# Side-chain changes in an antibody Fv modelled against CENP-V/GFA

The target was a CENP-V/GFA domain-containing protein from Sordariomycetes.

Target sequence, whose residues carry no prefix: MSDAEIPSITYRGNCHCGLVKLSATLPDIRRGKVVSCNCSICTKNGYLFVYPKVGDVVMHSGEDSLTSYRFGGAKKQHKFCSVCGTSILIDFSEAEREIERTVTAINLRTFVDIEDMMSELNLVNVDGKRRLQPPYQVPM

Starting Fv, with heavy (H:) and light (L:) chains each numbered sequentially: VH: EVQLVESGGGLVQPGGSLRLSCAASGFTISDYYMHWVRQATGKGLEWVSGIYGRDVTKYPDSVKGRFTISRENAKNSLYLQMNSLRAGDTAVYYCARGFDRRFGSGHSMVVWGQGTTVTVSS VL: DIQMTQSPSTLSASVGDRVTITCRASQSIYLSLAWYQQKPGKAPKLLIYKASTLQSGVPSRFSGSGSGTEFTLTISSLQPDDFATYYCKQNNEGLTFGQGTKVEIK

Co-folded model of the target and the binder:
């Protein structure tokens, strides 16, 4: 089925304490692919990713209260709620690859009522542990 | 050069309508959070509308149902349609732009126009 | 609705003075606060966002602090260019400006 046949849905999301609220517009996430990556940061944060276009993401509240974490080359900003620690998104605005800068990685686990849909998601496993270089080492 | 230029202000009777325009240059309007902010003579600033993302619009209770924000990407322009105008709507109206959305702080207004004056009077 | 209350409403100061303006929110806005400067007949100018982050091109004598419900704008050594009206603005839920603080020459 082509993407033209799948209607877009606007999903609302929030951090656990409710400080950060957002929406993302995507094709129905139950028919699309949801990325499950095994790299170090994705594993530690429990990320499940969808990749809406930057223009299809709206931060309704709490954007200024997100904390940014960077590591390695420091081009990707992992943003989480400064109060409850919920991982919200990766900001790719400084990413090296132009294609990455057109999207935002949203942690799908932040979507309202997502726990009721988990068994319906089409998870695509990405071997980030192998593909990302250099391999992660525990910092001293 | 990044610029915002408002127009469409004027004198209107209570109950009337007016459409404000804001022409943007030096950037693409759809990449940014855009706002209208007003200020009555000798008074403070009041946010009256914002447009975010594709078409998410927001209003305070004081204007909700009477004012409509929109934009026309082909003309790189922002609009404020004001209906059922009251004397309390008399103010200078500013068009304002947030930070580049790619940096995340869209609700802080970095670029401002010069303002256009709306007078609601019998 | 989140109410923003500034104090003082008017402040008289001399060049070189340390100036402090306070902004209080009716409920926690965490770090979602900005400060603006406005001179008569001009549009506002952003000074500080995210409570304490200085906007590009703003002199380092301006600083912001606070979180939650109480915030402070400080001018460490007032200059002639700093006589203006200052507004805080929350953006945690909706956008609300404080009523303003006018800084006047003593």
């Amino acid at each position: 089925m082509s993407d033209a046949e799948i209607p877009s849905i606007t999903y609302r999301g929030n951090c656990h304490c409710g400080l950060v609220k957002l929406s993302a517009t995507l094709p129905d996430i139950r028919r699309g692919k949801v990325v499950s990556c095994n790299c170090s940061i994705c594993t530690k944060n429990g990320y499940l990713f969808v990749y809406p276009k930057v223009g299809d993401v709206v931060m309704h509240s709490g954007e200024d209260s997100l904390t940014s974490y960077r590591f390695g080359g420091a081009k990707k900003q992992h943003k989480f709620c400064s109060v409850c620690g919920t991982s919200i998104l990766i900001d790719f605005s400084e990413a090296e690859r132009e294609i990455e800068r057109t999207v935002t990685a949203i942690n799908l686990r932040t979507f309202v009522d997502i726990e009721d849909m988990m068994s319906e998601l089409n998870l695509v496993n990405v071997d980030g542990k192998r593909r990302l270089q250099p391999p992660y080492q525990v910092p001293m | 050069e990044v610029q915002l230029v408002e127009s469409g202000g004027g004198l209107v009777q209570p109950g009337g309508s007016l459409r404000l325009s804001c022409a943007a240059s030096g950037f693409t309007i759809s990449d940014y959070y855009m706002h209208w902010v007003r200020q009555a003579t000798g008074k403070g600033l009041e946010w009256v509308s914002g447009i975010y993302g594709r078409d998410v619009t927001k209003y305070p209770d004081s204007v909700k149902g009477r004012f409509t924000i929109s934009r026309e990407n082909a003309k790189n322009s922002l609009y404020l349609q004001m209906n059922s105008l009251r004397a309390g709507d008399t103010a200078v109206y500013y068009c304002a732009r947030g930070f580049d959305r790619r940096f995340g702080s869209g609700h802080s207004m970095v670029v401002w126009g010069q303002g256009t004056t709306v007078t609601v009077s019998s | 609705d989140i109410q923003m209350t500034q104090s003082p409403s008017t402040l008289s100061a001399s060049v070189g003075d340390r100036v402090t303006i306070t902004c209080r929110a009716s409920q926690s806005i965490y770090l979602s606060l900005a400060w603006y400067q406005q001179k008569p007949g001009k549009a506002p100018k952003l000074l500080i966002y995210k409570a304490s982050t200085l906007q590009s091109g703003v002199p380092s004598r301006f600083s912001g602090s606070g979180s939650g419900t109480e915030f402070t704008l400080t001018i460490s050594s007032l200059q002639p260019d700093d006589f203006a009206t200052y507004y805080c603005k929350q953006n945690n839920e909706g956008l609300t400006f404080g009523q303003g603080t006018k800084v006047e020459i003593k």

All structures were computer models, and their effects on binding were predicted rather than measured.

## The heavy-chain loops and the acidic patches

The variant H:K58E/H:G106N/H:S108A ranked far worse than the starting design, which remained the template, the best design so far. In that template, the backbone of H:Gly106 in CDR-H3 was hydrogen-bonded to Glu63, while H:Lys58 only grazed His60 and H:Ser108 only grazed Asp64. The variant could not be placed reliably on the target, so its contacts gave no clue to which change was responsible.

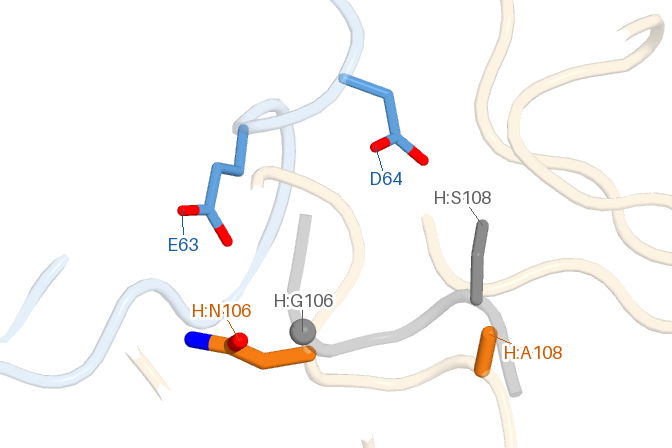
H:G106N and H:S108A beside Glu63 and Asp64, with old side chains in gray, new ones in orange and target residues in blue. Here and below, any dashes link polar atoms that lie close in one sampled model; the discussion ignores those that don't recur across predictions.

H:F103Y/L:L31K ranked about level with the template and was not retained. H:Phe103 had lain loosely against Lys79, Asp91 and Ser93, and the tyrosine packed against Ser93. In CDR-L1, lysine preserved the hydrogen bond that L:Leu31 had made to Ser65. That bond used the binder's backbone, which may explain why a very different side chain was accommodated.

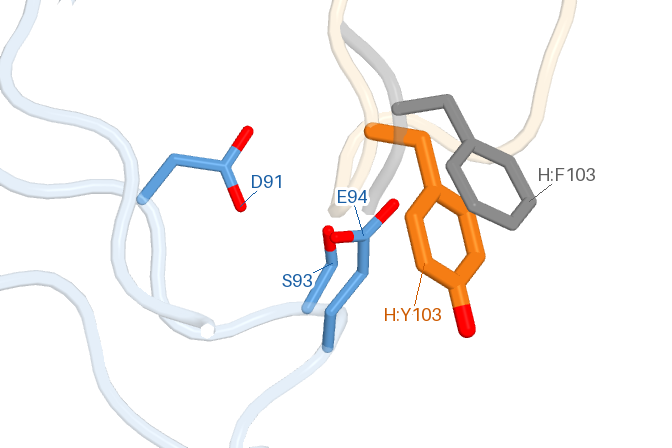
H:F103Y with Asp91, Ser93 and Glu94 of the target.

H:R54K/H:S105R underperformed severely in silico and was discarded. In the template, H:Arg54 of CDR-H2 formed a salt bridge with Asp56, and H:Ser105 made a hydrogen bond to Asp64. No dependable pose emerged for the variant. Lysine keeps the charge of arginine but lacks its flat, forked head, while arginine needs much more room than serine. Either change could have disrupted an interaction with its aspartate.

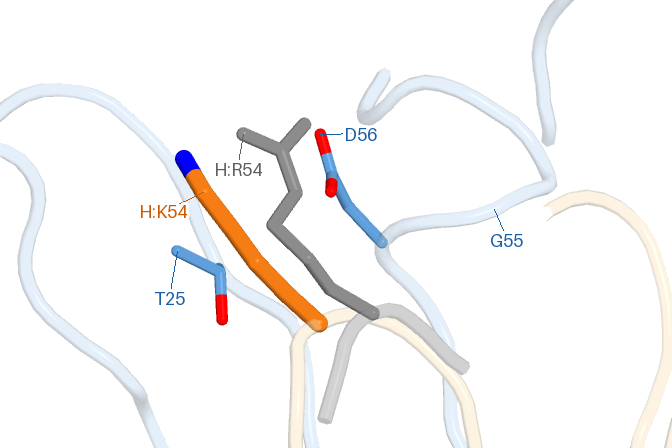
H:R54K near Thr25, Gly55 and Asp56.

The combination H:F103D/H:G106D/L:L31H was computed to be strongly unfavorable and was set aside. Its position on the target was uncertain, leaving no support for the backbone bonds to Glu63 and Ser65. The new aspartates replaced residues near Asp91 and Glu63, so repulsion between like charges was a plausible cause, although the histidine could not be cleared.

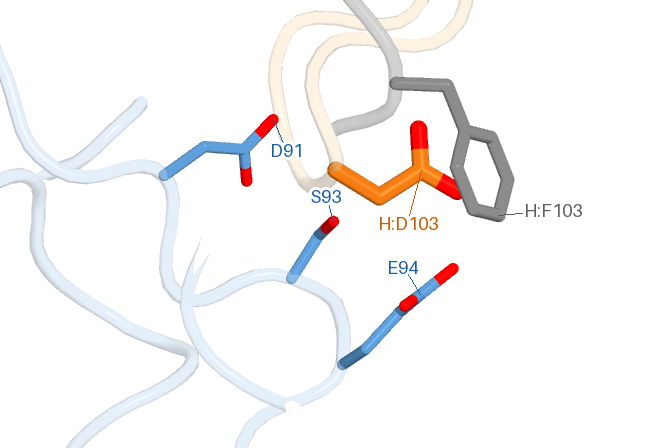
H:F103D, overlaid on the template's pose, with Asp91, Ser93 and Glu94.

## CDR-H2 and the light chain along Val58 to Ser65

With H:Y52I/L:S32G, the ranking was essentially unchanged, and the template stood. Isoleucine packed against Val58 as H:Tyr52 had, suggesting that this strand residue could accept either an aliphatic or an aromatic partner. L:Gly32, like the serine before it, sat at the fringe of Asp64 and Ser65. Elsewhere, L:Tyr30 gained packing against Ser65 and Ser82 while H:Arg102 lost its packing against Ser93, shifts that may have offset each other.

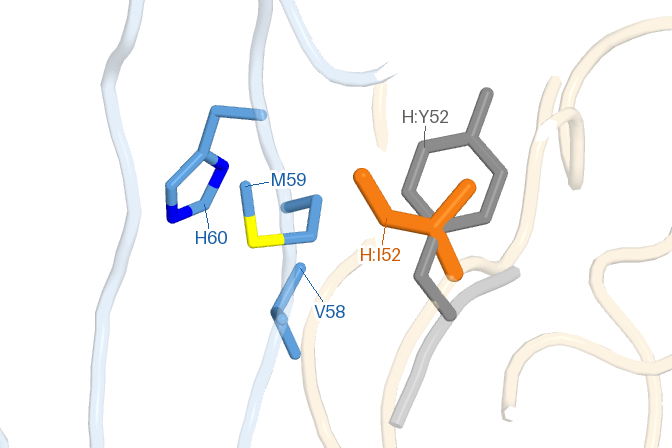
H:Y52I alongside Val58, Met59 and His60.

H:K58R/L:N91D ranked much worse and was dropped. The template's L:Asn91, in CDR-L3, was hydrogen-bonded to Asp64, and H:Lys58 made only glancing contact with His60. The variant had no trustworthy pose. Converting the amide to a carboxylate would remove a hydrogen-bond donor and set a negative charge against Asp64, which seemed the likelier problem, but the two changes were not tested apart.

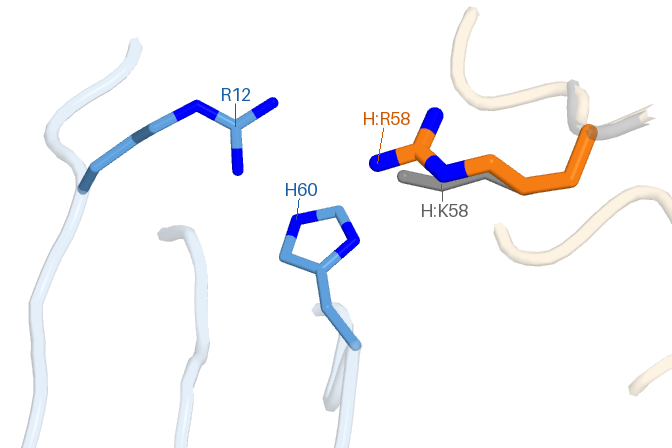
H:K58R, superimposed on the template's pose, near Arg12 and His60.

H:K58Y/L:N92M was computed to be roughly neutral and was not carried forward. The tyrosine engaged His60 no more closely than lysine had. L:Met92 packed against Leu19 and Gly62, which the asparagine had only brushed, and H:Arg54 packed more closely against Asp56. However, the backbone bond from L:Leu31 to Ser65 disappeared, and the added packing brought no net predicted benefit.

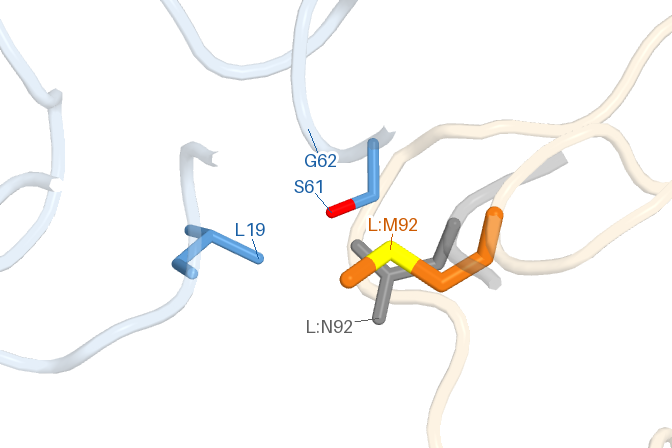
L:N92M with Leu19, Ser61 and Gly62.

## CDR-H3 at the Glu63 helix

H:G106A/L:L31Y underperformed the template in silico and was rejected. H:Ala106 kept the backbone hydrogen bond to Glu63, and L:Tyr31 kept the one to Ser65. Both side chains were larger than their predecessors and neither added an interaction, but the contacts did not explain the decline.

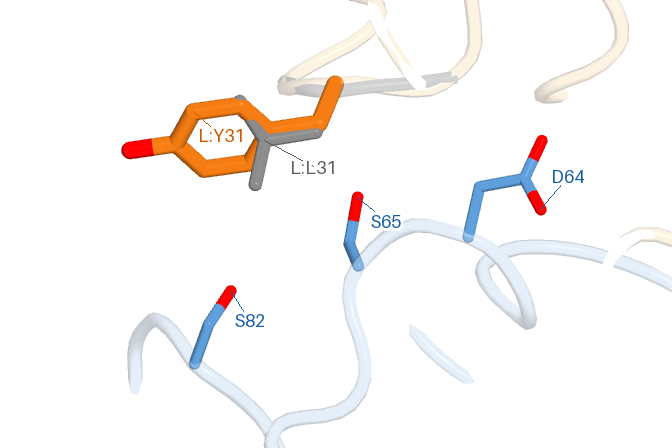
L:L31Y beside Asp64, Ser65 and Ser82.

H:K58E/H:G106N ranked better and became the template. H:Asn106 retained the backbone bond to Glu63 and added a hydrogen bond through its side chain, whereas H:Glu58 had no persistent contact with the target. The asparagine was therefore the more likely contributor. Its amide can donate to a carboxylate, which neither alanine nor a charged aspartate can do.

This variant differed from the first only in keeping H:Ser108. The alanine was thus responsible for the large drop in that background, perhaps because the serine hydroxyl helped to shape CDR-H3.

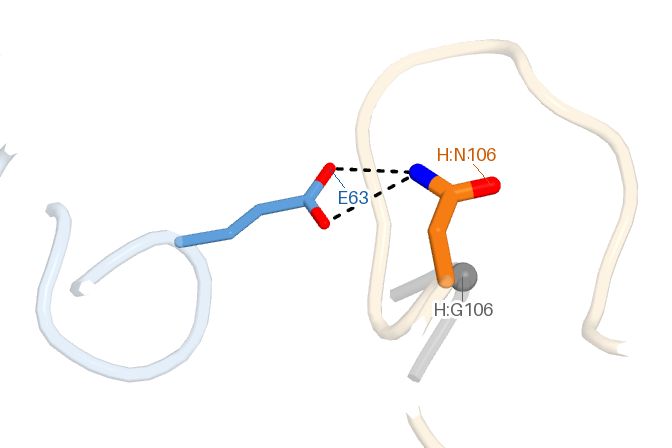
H:G106N next to Glu63.

## CDR-L3 at Leu19 and Gly62, with CDR-H3

H:G104R/L:N92Y outperformed the template in silico and replaced it. L:Asn92 had only skimmed Leu19 and Ser61, whereas the tyrosine packed against both and against Gly62, whose lack of a side chain can let a ring approach closely. H:Arg104 remained as peripheral to Glu63 and Asp64 as the glycine had been, although its positive charge may have complemented them at a distance. H:Phe103 also gained packing against Lys79. The improvement could not be assigned to either change alone.

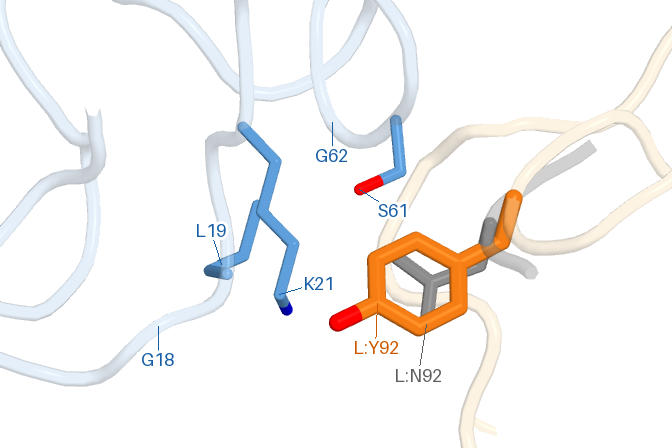
L:N92Y among Gly18, Leu19, Lys21, Ser61 and Gly62.

For H:R104G/H:S108A, the computed effect was highly unfavorable, and the template was kept. H:Arg104 had been only marginally in contact with the acidic helix, and H:Ser108 had no lasting target contact, yet the variant could not be positioned with confidence. Glycine had been tolerated at this position in earlier templates, so suspicion again fell on the alanine, possibly through an effect on loop shape.

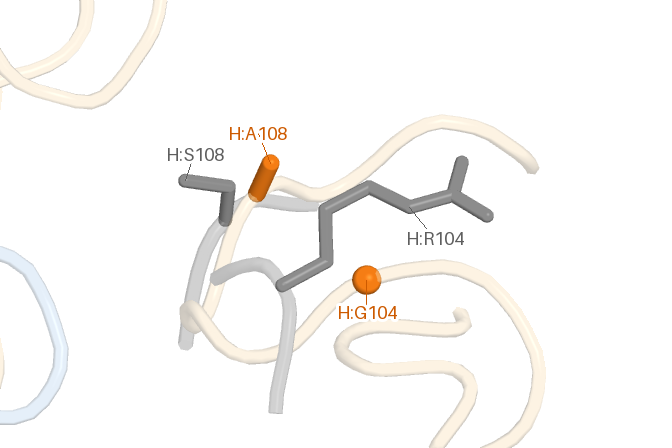
H:R104G and H:S108A laid onto the template's pose, with no target residue near enough to be drawn.

H:D100G/H:S108A/L:Y92N ranked worse and was not adopted. Neither heavy-chain position held a steady contact before or after the change. L:Asn92 gave up the tyrosine's packing against Leu19, Ser61 and Gly62, and L:Leu31 lost its backbone bond to Ser65, although the backbone of H:Arg104 gained one to Glu63. The lost contacts may have contributed to the decline. A pose survived this time, showing that H:Ala108 did not abolish it in every background.

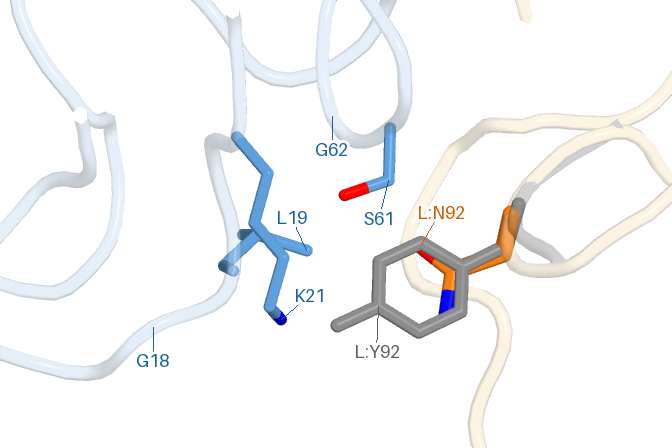
L:Y92N with Gly18, Leu19, Lys21, Ser61 and Gly62.

The double reversion H:N106G/L:Y92N fell far behind the template in silico and was abandoned. Glycine preserved the backbone bond to Glu63 but lost the asparagine's side-chain bond and packing there. L:Asn92 again made only slight contact around Leu19 and Gly62, and H:Phe103 no longer packed against Lys79 or Asp91. A new backbone bond from H:Arg104 to Glu63 evidently did not compensate. The result was consistent with a useful role for H:Asn106, without isolating it.

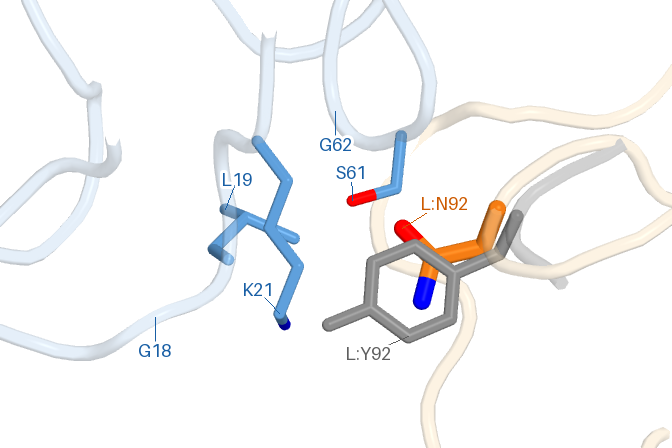
L:Y92N, from the variant also carrying H:N106G, near Gly18, Leu19, Lys21, Ser61 and Gly62.

## The CDR1 loops and the surroundings of Asp56 and Asp64

H:Y33W/H:R54K/L:L33Y ranked far below the template, which was retained. H:Tyr33 had been hydrogen-bonded to the backbone of Met59, H:Arg54 had packed against Thr25 and Asp56 while forming its salt bridge, and L:Leu33 had lain just within reach of Asp64. No reliable complex was obtained. Tryptophan removed the tyrosine hydroxyl, and both new rings added bulk. H:R54K had now appeared in two variants with this outcome, although never alone.

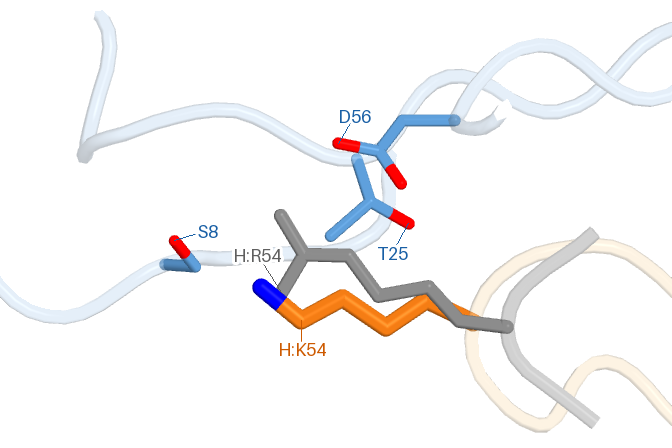
H:R54K with Ser8, Thr25 and Asp56.

H:D100G/L:N91L/L:Y92N was computed to be favorable and became the template. L:Leu91 gave up the asparagine's hydrogen bond to Asp64 and only grazed that residue. L:Asn92 lost the tyrosine's packing against Leu19 but packed against Ser61 and now formed a hydrogen bond to the backbone of Gly62. H:Gly100, like the aspartate, made no steady contact.

Elsewhere, H:Glu58 gained a hydrogen bond to His60, H:Arg54 packed against Gly55, and L:Tyr30 exchanged Leu19 for Ser65. H:Phe103 lost its packing against Val57, and L:Leu31 lost its bond to Ser65. These scattered shifts suggested a small resettling of the Fv. H:D100G and L:Y92N had ranked worse alongside H:S108A, so the difference lay in keeping H:Ser108, introducing L:Leu91, or both.

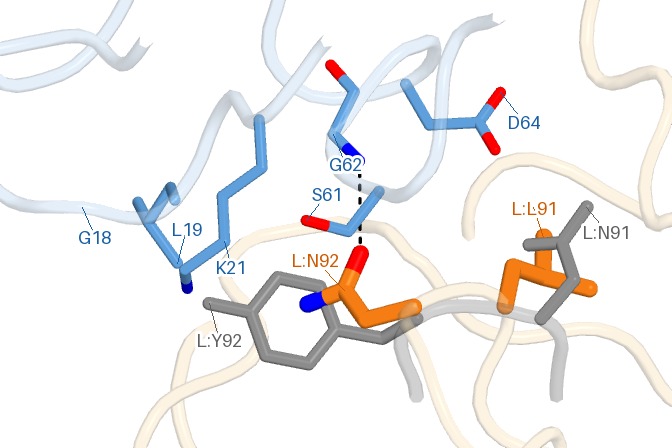
L:Y92N and L:N91L with Gly18, Leu19, Lys21, Ser61, Gly62 and Asp64.

L:Y30T/L:L91F underperformed by a wide margin in silico and was discarded. L:Tyr30 had packed against Ser65, Ser82 and Val83, while L:Leu91 had sat loosely by Asp64. The variant lacked a credible pose. Threonine may have been too short to cover the tyrosine's patch, and phenylalanine may have crowded the space near Asp64, but their effects could not be separated.

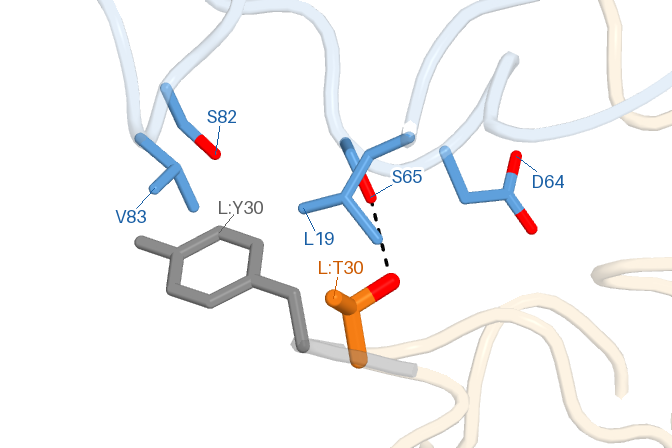
L:Y30T near Leu19, Asp64, Ser65, Ser82 and Val83.

## The interface as a whole

The best design carried H:K58E/H:D100G/H:G104R/H:G106N/L:N91L, with L:Asn92 restored. It ranked far better than the start, and its interface was modelled with confidence.

Final sequence: VH: EVQLVESGGGLVQPGGSLRLSCAASGFTISDYYMHWVRQATGKGLEWVSGIYGRDVTEYPDSVKGRFTISRENAKNSLYLQMNSLRAGDTAVYYCARGFGRRFRSNHSMVVWGQGTTVTVSS VL: DIQMTQSPSTLSASVGDRVTITCRASQSIYLSLAWYQQKPGKAPKLLIYKASTLQSGVPSRFSGSGSGTEFTLTISSLQPDDFATYYCKQLNEGLTFGQGTKVEIK

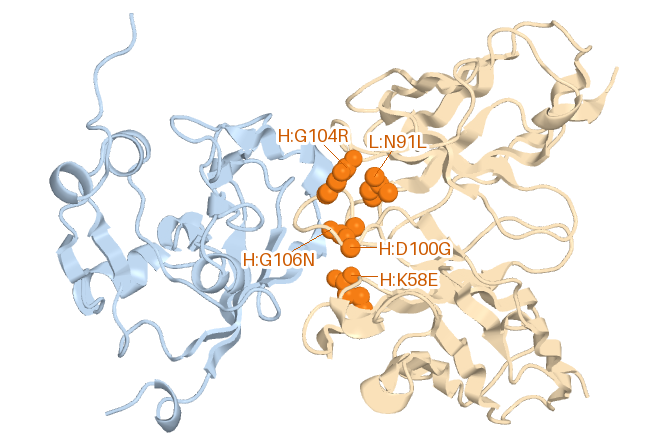
The whole final complex, with the target in pale blue, the binder in pale orange and side chains that differ from the start as orange spheres.

The predictions favored hydrogen-bond donors facing the target's acidic residues: H:Asn106 at Glu63, H:Ser105 at Asp64, and the salt-bridging H:Arg54 and H:Arg101 at Asp56 and Glu94, respectively. Polar side chains also read the strand and the turn after it, with H:Tyr33 and H:His107 bonded to the Met59 backbone, H:Glu58 to His60, and L:Asn92 to the Gly62 backbone. Tyrosine at L:92 offered packing as an alternative.

Nonpolar surfaces supplied much of the rest. H:Tyr52 and H:Val56 covered Val58, where isoleucine at H:52 also appeared acceptable. L:Tyr30 covered Ser65, Ser82 and Val83, and H:Phe103 lay against Met59, Lys79, Leu89, Asp91 and Thr104.

The models argued for keeping H:Ser108 despite its lack of steady contact. With less certainty, because the changes came in combination, they disfavored aspartate at H:103, H:106 or L:91, lysine at H:54, a short side chain at L:30, and extra bulk at H:33, H:105 or L:33, or an aromatic ring at L:91.